# Substitutions in a nanobody designed against a nitroreductase domain-containing protein

The target was a nitroreductase domain-containing protein.

Target sequence: MSADSFLQAVRERRSIYAIGGESPVSDDRIVEIVKEAVKHTPSAFNSQSARVLVLLGEQHHKLWDIAKEILRAIVKEDRFAATEQKLDSFRSGHGSVVFFEDLSVIEGLQAQFPSYQDHFPNWSQQSNGMLQYVIWTALESEGLGASLQHYNPLIDEKVKSTWNLPESWKLIAQMPFGKPTAPAGDKEFKPVDERVKVAK

Starting nanobody, numbered sequentially along the chain: QVQLQESGGGLVQPGGSLRLSCAASGDIRLVFEMGWYRQSPGKQRELVATINHMGTKSHVYSVKGRFTISRENAKNAWYLQMNSLKPEDTGVYYCHALYVPDLESWGQGTQVTVSS

Structure prediction before any mutation:
């Protein structure tokens, strides 16, 4: 098997912000994809520090209602309409994948391997980024659109209390997803030969 | 609406050191990314360094190894330690807080002048 089918998925994955509530695949399929990605995405020292919350239906709506309520209290009134429209567009999707790192795992590794202690937070972010990419690409390969959002840490406390999550879970990103209702915009690429050097 | 206030600027000789401080009126644990920018006369404001809510630091190439960003949540403050200063580092330094794409705050700026 060649890498070409994987690279096709890589080329086709885009940030899709315009999403609707329909889904071309079942909720069970979505959860299966997320579990496979969490199980097989690598992590430094095999820490397996990533944590994921999948929000569907009313729980997906609740996430974006939380973000809207918090931002209504702090965004200036003359700018809030644009913020609300953006949050409502995510709310209109089918679901959200919510990404965390378990800081208790990271702190445990720092204690166990003091020579690397300054590296574990960075490696945690790198592995979570890989997980985000795998899930994003897999969901879009099924015909969903998704984007990455960072309303953390502003929403962290309310998210954790709403879904009774451990205090050690640190919110990293939110991925609203759903059926695309508009294509991604045009994308420009910087010269690839300036970004890849080959030595023989 | 968080207010930011820089301090620690001044006149220093080449090779010297300064420590800039940014004091925030609110809880910096709610900030996604904190930073320092600078603006030289006649130029646009440019990024110098950032530290995000996970503690990840980033420094632009021209200051890497000489400047260090840090944060102190208990004091609602972040800092820029500037060592081995050069005349090219002269400018107004602004602290910056990013909460979400549509919500950010800037300080008023503090002057740093590196001159013999």
């Amino acid at each position: 098997m060649s890498a070409d089918s994987f690279l096709q998925a890589v080329r086709e994955r885009r940030s899709i912000y315009a999403i609707g509530g329909e889904s071309p695949v079942s909720d069970d399929r979505i959860v299966e994809i997320v579990k496979e990605a969490v199980k097989h995405t690598p992590s430094a020292f095999n820490s397996q520090s990533a944590r994921v919350l999948v929000l569907l239906g009313e729980q997906h709506h609740k996430l974006w209602d939380i973000a809207k309520e918090i931002l209504r209290a702090i965004v200036k009134e003359d700018r809030f309409a644009a913020t609300e429209q953006k949050l409502d567009s995510f709310r209109s999707g089918h679901g959200s994948v919510v990404f965390f790192e378990d800081l208790s795992v990271i702190e445990g590794l720092q204690a166990q391997f003091p020579s690397y202690q300054d590296h574990f937070p960075n490696w945690s972010q790198q592995s979570n980024g890989m997980l985000q990419y795998v899930i994003w690409t897999a969901l879009e390969s099924e015909g969903l659109g998704a984007s990455l959002q960072h309303y953390n840490p502003l929403i962290d406390e309310k998210v954790k209390s709403t879904w009774n999550l451990p205090e050690s879970w640190k919110l990293i990103a939110q991925m609203p997803f759903g059926k695309p209702t508009a294509p991604a915009g045009d994308k420009e690429f910087k010269p690839v030969d300036e970004r890849v050097k080959v030595a023989k | 609406q968080v207010q930011l206030q820089e301090s620690g600027g001044g006149l220093v000789q080449p090779g010297g050191s300064l420590r800039l401080s940014c004091a925030a009126s609110g809880d910096i644990r709610l900030v996604f990314e904190m930073g320092w920018y600078r603006q030289s006369p006649g130029k646009q404001r440019e990024l110098v360094a950032t530290i995000n809510h996970m503690g990840t630091k980033s420094h632009v190439y021209s200051v890497k190894g000489r400047f260090t960003i840090s944060r102190e949540n208990a004091k609602n403050a972040w800092y820029l330690q500037m060592n081995s200063l050069k005349p090219e580092d002269t400018g107004v330094y602004y602290c910056h807080a990013l909460y979400v794409p549509d919500l950010e705050s800037w300080g008023q700026g503090t002057q740093v002048t590196v001159s013999s």

All structures and effects described here were computed, and none was measured by experiment.

## 1. T56L/P101Y

Of the starting nanobody and the T56L/P101Y design, the former was predicted to be much the better binder. The binder's Thr56, in CDR2, had made no steady target contact, and Pro101, in CDR3, had only grazed target Lys86. The variant could not be placed reliably, a result these sparse contacts did not explain.

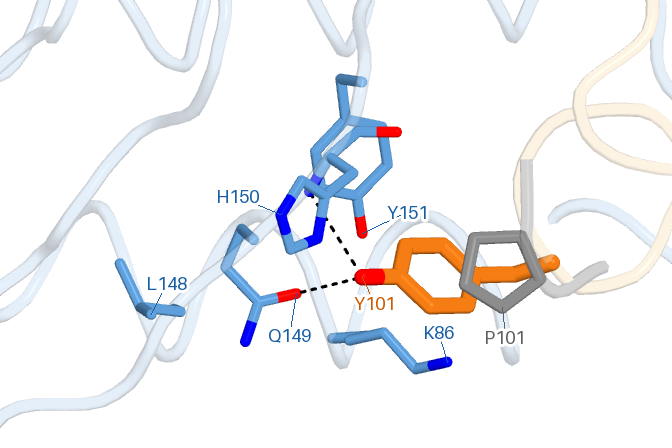
P101Y near target Lys86, His150 and Tyr151, with the old side chain gray, the new one orange and target residues blue. Here and below, any dashes link polar atoms that lie close in one sampled model; the text goes by what most predictions agree on, which may be fewer bonds.

## 2. H53F/M54S

With H53F/M54S, the modelled hold on the target became far looser, and no dependable pose emerged. In CDR2, His53 had hydrogen-bonded to target Asn152 and packed against Pro153, while Met54 had rested on the target's strand residues Lys170 and Ile172. Phenylalanine cannot make that side-chain hydrogen bond, and serine offers little packing surface, so either substitution could have been responsible.

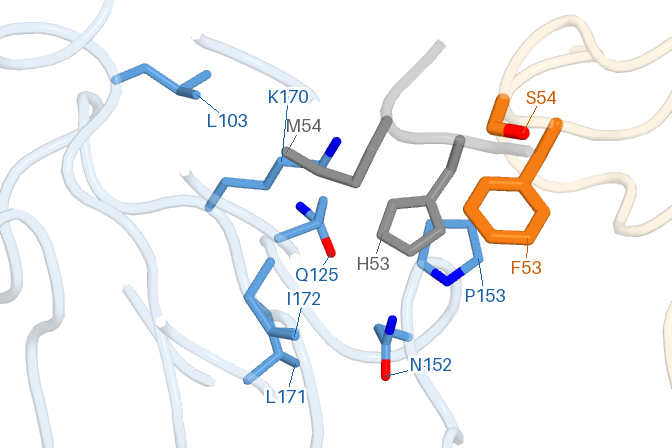
H53F/M54S beside target Asn152, Pro153, Lys170 and Ile172.

## 3. M54F/V100T

The predicted effect of M54F/V100T on binding was favorable, and this became the best design so far. Phe54 kept methionine's contacts with target Lys170 and Ile172 and also reached Gln125. The neighboring His53 gained packing against target Asn152 and a hydrogen bond to Lys170. In CDR3, Thr100 retained valine's contact with target Tyr151 but lost that with Leu71. The broad, rigid ring at position 54 may have seated CDR2 better, although neither substitution was tested alone.

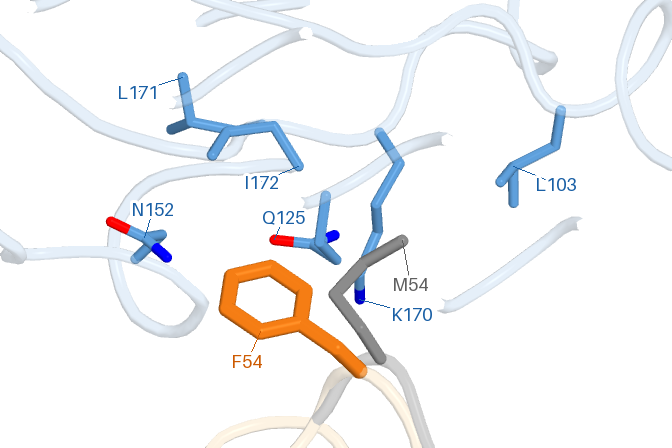
M54F beside target Gln125, Lys170 and Ile172.

## 4. R29G/D102Y

Between R29G/D102Y and the best design so far, the prediction strongly favored the latter, and the variant's position was uncertain. Arg29, in CDR1, had only brushed target Pro153, whereas Asp102, in CDR3, had formed a salt bridge with target Lys86 and a backbone hydrogen bond with Arg79. Removing the negative charge was a plausible cause, though glycine could also have made CDR1 too flexible.

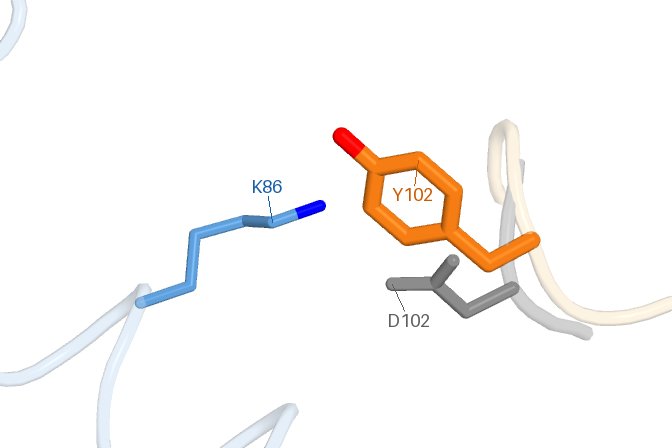
D102Y near target Lys86, with the variant laid onto the earlier design's pose.

## 5. Y99L/D102H

The Y99L/D102H substitutions greatly loosened the predicted hold and left no reliable binding arrangement. The binder's Tyr99, in CDR3, had packed against target Leu154. Leucine removed its aromatic ring, while histidine removed the charge with which Asp102 had paired with target Lys86. The two losses could not be separated.

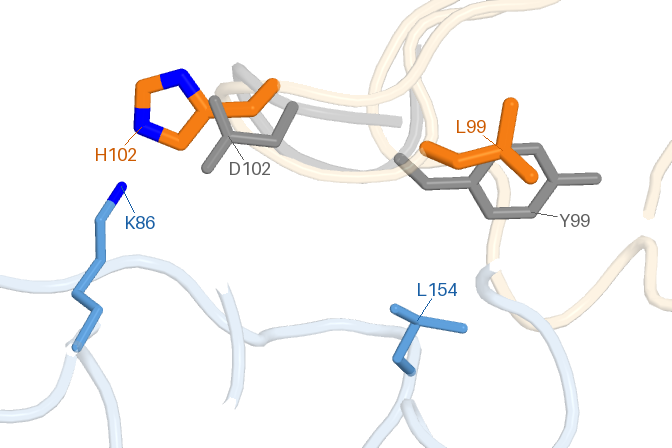
Y99L/D102H near target Leu154 and Lys86, with the variant laid onto the earlier design's pose.

## 6. F54Y/Y99R/D102L

For F54Y/Y99R/D102L, the computed effect was strongly unfavorable, again without a trustworthy pose. The design added a hydroxyl to the ring lying on target Gln125, Lys170 and Ile172, put a charge where Tyr99 had met target Leu154, and removed the acidic partner of target Lys86. Every replacement of Asp102 had now fared badly, which suggested that its salt bridge mattered, but each had come with other substitutions.

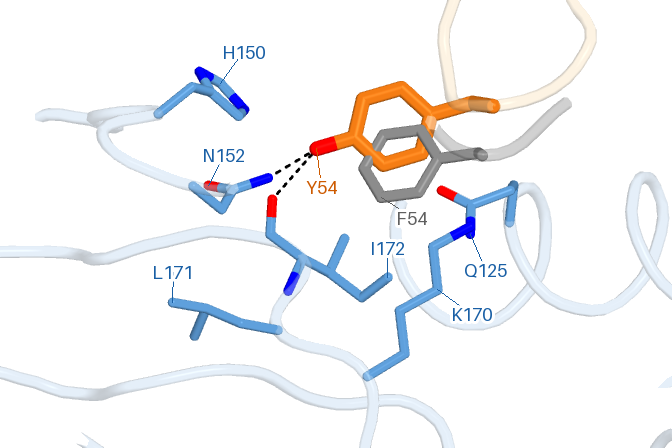
F54Y near target Gln125, Lys170 and Ile172.

## 7. F32I

Of the F32I variant and the best design so far, the variant was predicted to bind far more weakly, and its placement was unresolved. Phe32, in CDR1, had packed against target His150 and Pro153. Because isoleucine is also hydrophobic, this single substitution suggested that the site needed the reach and flat face of a ring, which can lie against histidine and proline.

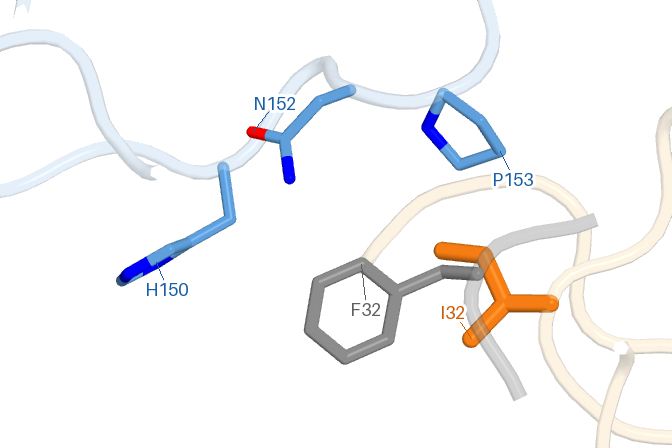
F32I beside target His150, Asn152 and Pro153.

## 8. L30M/L103M

Introducing L30M/L103M made the modelled hold looser. Met30, in CDR1, still packed against target Leu154, and Met103, in CDR3, still met target Ile74 and Val75, as the leucines had. The unchanged contacts did not explain the decline, although flexible methionine may have fitted these nonpolar surfaces less snugly than branched leucine.

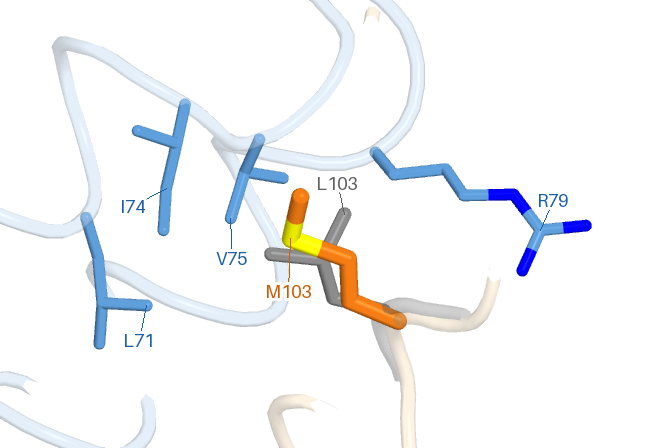
L103M among target Leu71, Ile74, Val75 and Arg79.

## 9. F32W/F54Y

The F32W/F54Y pair had a strongly unfavorable predicted effect. Trp32 kept target His150 and Pro153 and added Asn152, while Tyr54 kept all of phenylalanine's partners. However, the binder's His53 lost its packing against target Asn152 and its hydrogen bond to Lys170. One or both of the enlarged rings may have displaced this histidine.

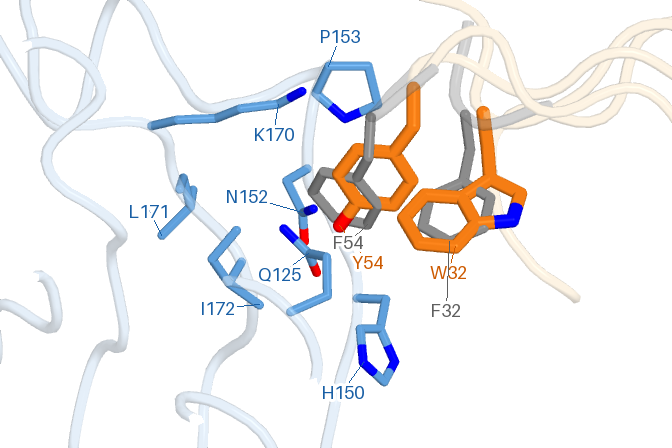
F32W/F54Y beside target Gln125, His150, Asn152, Pro153, Lys170 and Ile172.

## 10. L30N

Compared with the L30N variant, the best design so far remained the better predicted binder. Asn30 still touched target Leu154, but offered a polar amide in place of a hydrocarbon side chain. Together with the methionine design, this suggested that both leucine's shape and its nonpolar character suited the site.

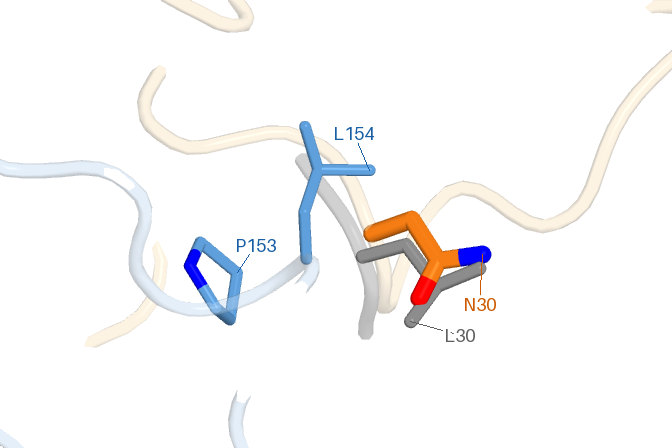
L30N beside target Pro153 and Leu154.

## 11. R29N/F54Y/L103E

Under R29N/F54Y/L103E, the computed hold became much looser. Asn29, like arginine, scarcely met target Pro153, and Tyr54 kept target Gln125 and Ile172 but lost Lys170. Glu103 exchanged leucine's packing on target Ile74 and Val75 for a salt bridge with Arg79. The new charge pair apparently did not offset the combined losses, perhaps because exposed salt bridges compete with water.

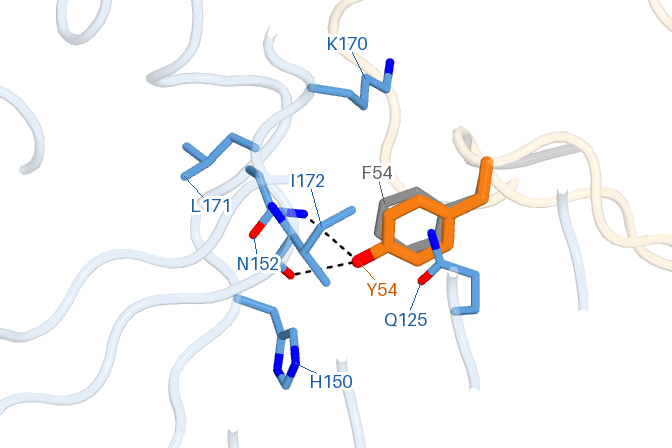
F54Y near target Gln125, Lys170 and Ile172.

## 12. V31L/F32Y/M34L

The CDR1 substitutions V31L/F32Y/M34L were predicted to favor binding, and all were carried forward in the new best design so far. Tyr32 preserved the aromatic packing against target His150 and Pro153 and added Asn152. Leu31, like valine, only skimmed target Pro153, and position 34 had no steady target contact before or after. In CDR3, Tyr99 gained contact with target Ile74 as Leu103 lost it. Tyrosine offered the most direct explanation, but the leucines could have helped by shaping the loop.

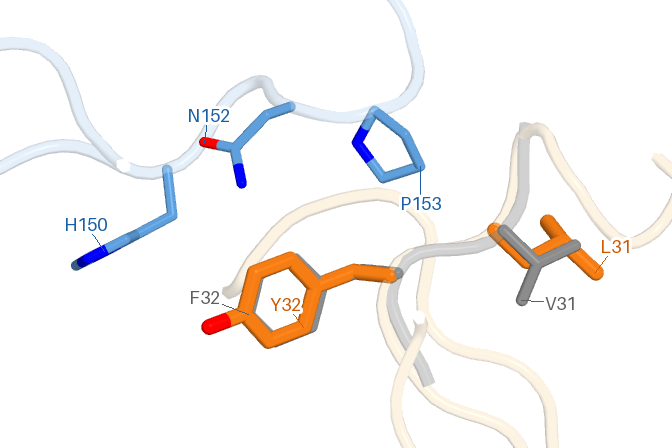
V31L/F32Y beside target His150, Asn152 and Pro153.

## 13. L31S/Y32R/T100R

Of L31S/Y32R/T100R and the best design so far, the variant was by far the poorer predicted binder and had no well-defined pose. Serine replaced the marginal Leu31, while arginines replaced Tyr32, which had covered target His150, Asn152 and Pro153, and Thr100, which had met target Tyr151. Long, charged side chains probably suited this largely uncharged stretch poorly, though their individual effects were unknown.

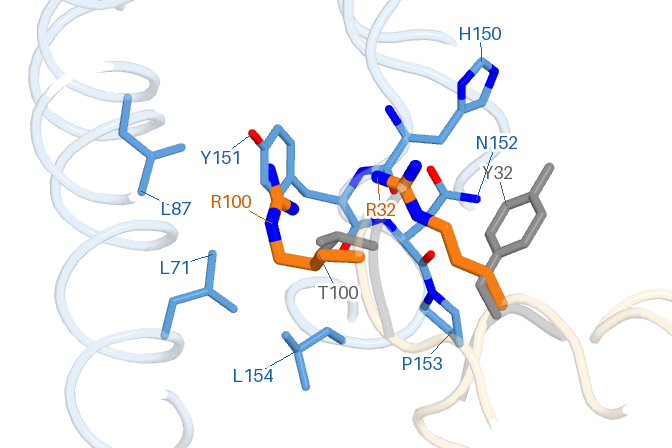
Y32R/T100R near target His150, Tyr151, Asn152 and Pro153, with the variant laid onto the earlier design's pose.

## 14. H53V

H53V alone made the predicted hold far looser, and the nanobody could no longer be positioned with confidence. His53 had hydrogen-bonded to target Asn152 and Lys170 while packing against Asn152 and Pro153. Valine, like the phenylalanine tried earlier, lacks polar side-chain atoms, so this position probably depended on hydrogen bonding as well as shape.

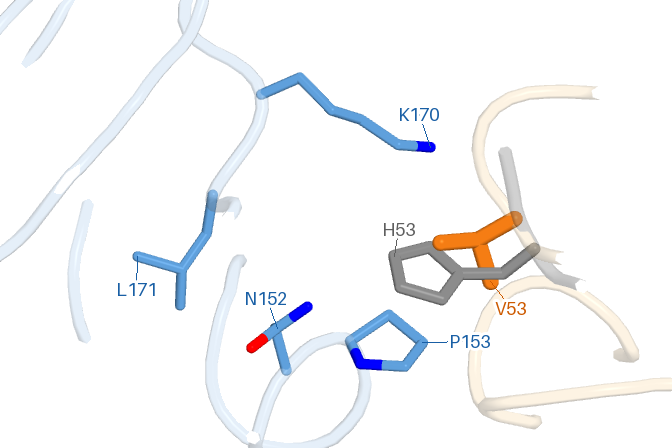
H53V beside target Asn152, Pro153 and Lys170.

## 15. F54Y

On its own, F54Y had an unfavorable computed effect. The ring still packed against target Gln125, Lys170 and Ile172, and the binder's Pro101 gained contact with target His150. However, Tyr32 lost target Asn152, and His53 lost its hydrogen bond to target Lys170, as it had in design 9. The hydroxyl appeared hard to accommodate without disturbing nearby contacts, consistent with the decline in every design containing it.

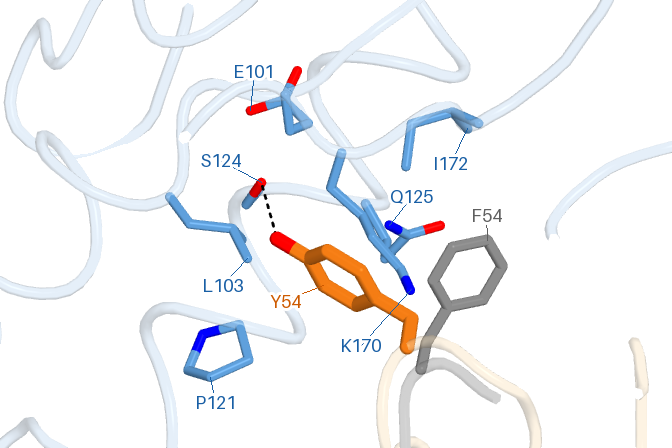
F54Y among target Glu101, Gln125, Lys170 and Ile172.

## 16. F54L/L103F

Between F54L/L103F and the best design so far, the modelling again preferred the latter. Leu54 kept target Gln125 and Lys170 but no longer reached Ile172, while Phe103 added target Ile74 to leucine's contact with Val75. The binder's Tyr32 and His53 both lost packing against target Asn152, and His53 lost its bond to Lys170. The smaller residue at position 54 may have supported this cluster less well, although a contribution from Phe103 could not be excluded.

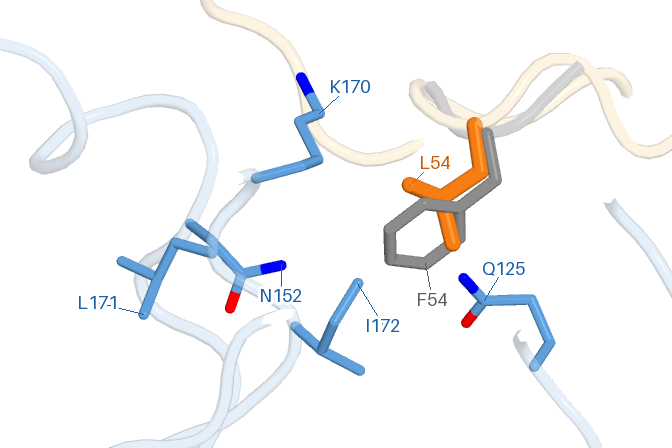
F54L beside target Gln125, Asn152, Lys170 and Ile172.

## 17. P101R

With P101R, the predicted hold became tighter, and the substitution was retained. The binder's Pro101 had lightly touched target His150, and Arg101 only grazed target Tyr17. These contacts did not account for the gain, though releasing proline's backbone constraint may have let CDR3 settle differently.

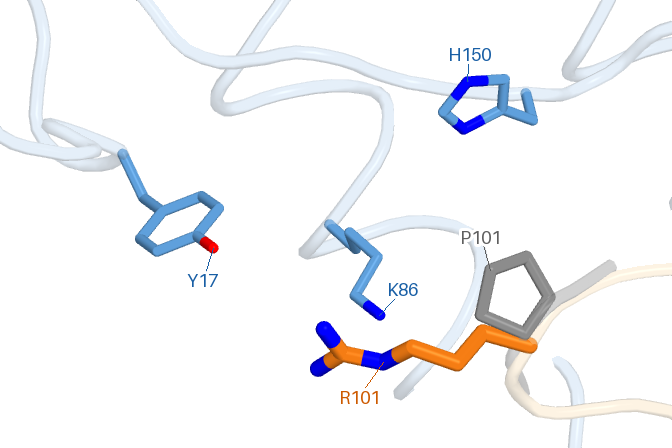
P101R near target Tyr17, Lys86 and His150.

## The final design and the target's preferences

The best design overall carried V31L/F32Y/M34L/M54F/V100T/P101R. It was predicted to bind far better than the starting nanobody, and its interface was modelled with confidence.

Final sequence: QVQLQESGGGLVQPGGSLRLSCAASGDIRLLYELGWYRQSPGKQRELVATINHFGTKSHVYSVKGRFTISRENAKNAWYLQMNSLKPEDTGVYYCHALYTRDLESWGQGTQVTVSS

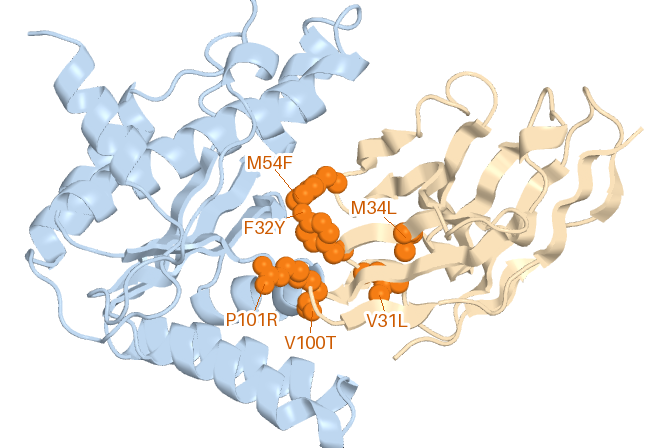
The final complex, with the target pale blue, the binder pale orange and side chains that differ from the start shown as orange spheres.

The predictions favored an interface built around the target's His150 to Pro153 segment and its strand residues Lys170 and Ile172. On the binder, they favored phenylalanine or tyrosine at position 32 against target His150 and Pro153, histidine at 53 to hydrogen-bond with Asn152 and Lys170, and phenylalanine at 54 across Gln125, Lys170 and Ile172. Leucine was preferred at 30, near target Leu154, and arginine over proline at 101, for reasons that remained unclear.

The other CDR3 preferences rested on combined substitutions and were less certain: Tyr99 against target Ile74, a small residue such as Thr100 against Tyr151, the negative charge of Asp102 opposite Lys86, and nonpolar Leu103 against Val75. The predictions argued most directly against isoleucine at 32, valine at 53, tyrosine at 54 and asparagine at 30. More tentatively, they disfavored removing the charge at 102, placing charges at packing positions, and adding contacts at the expense of the hydrogen bonds made by the binder's His53.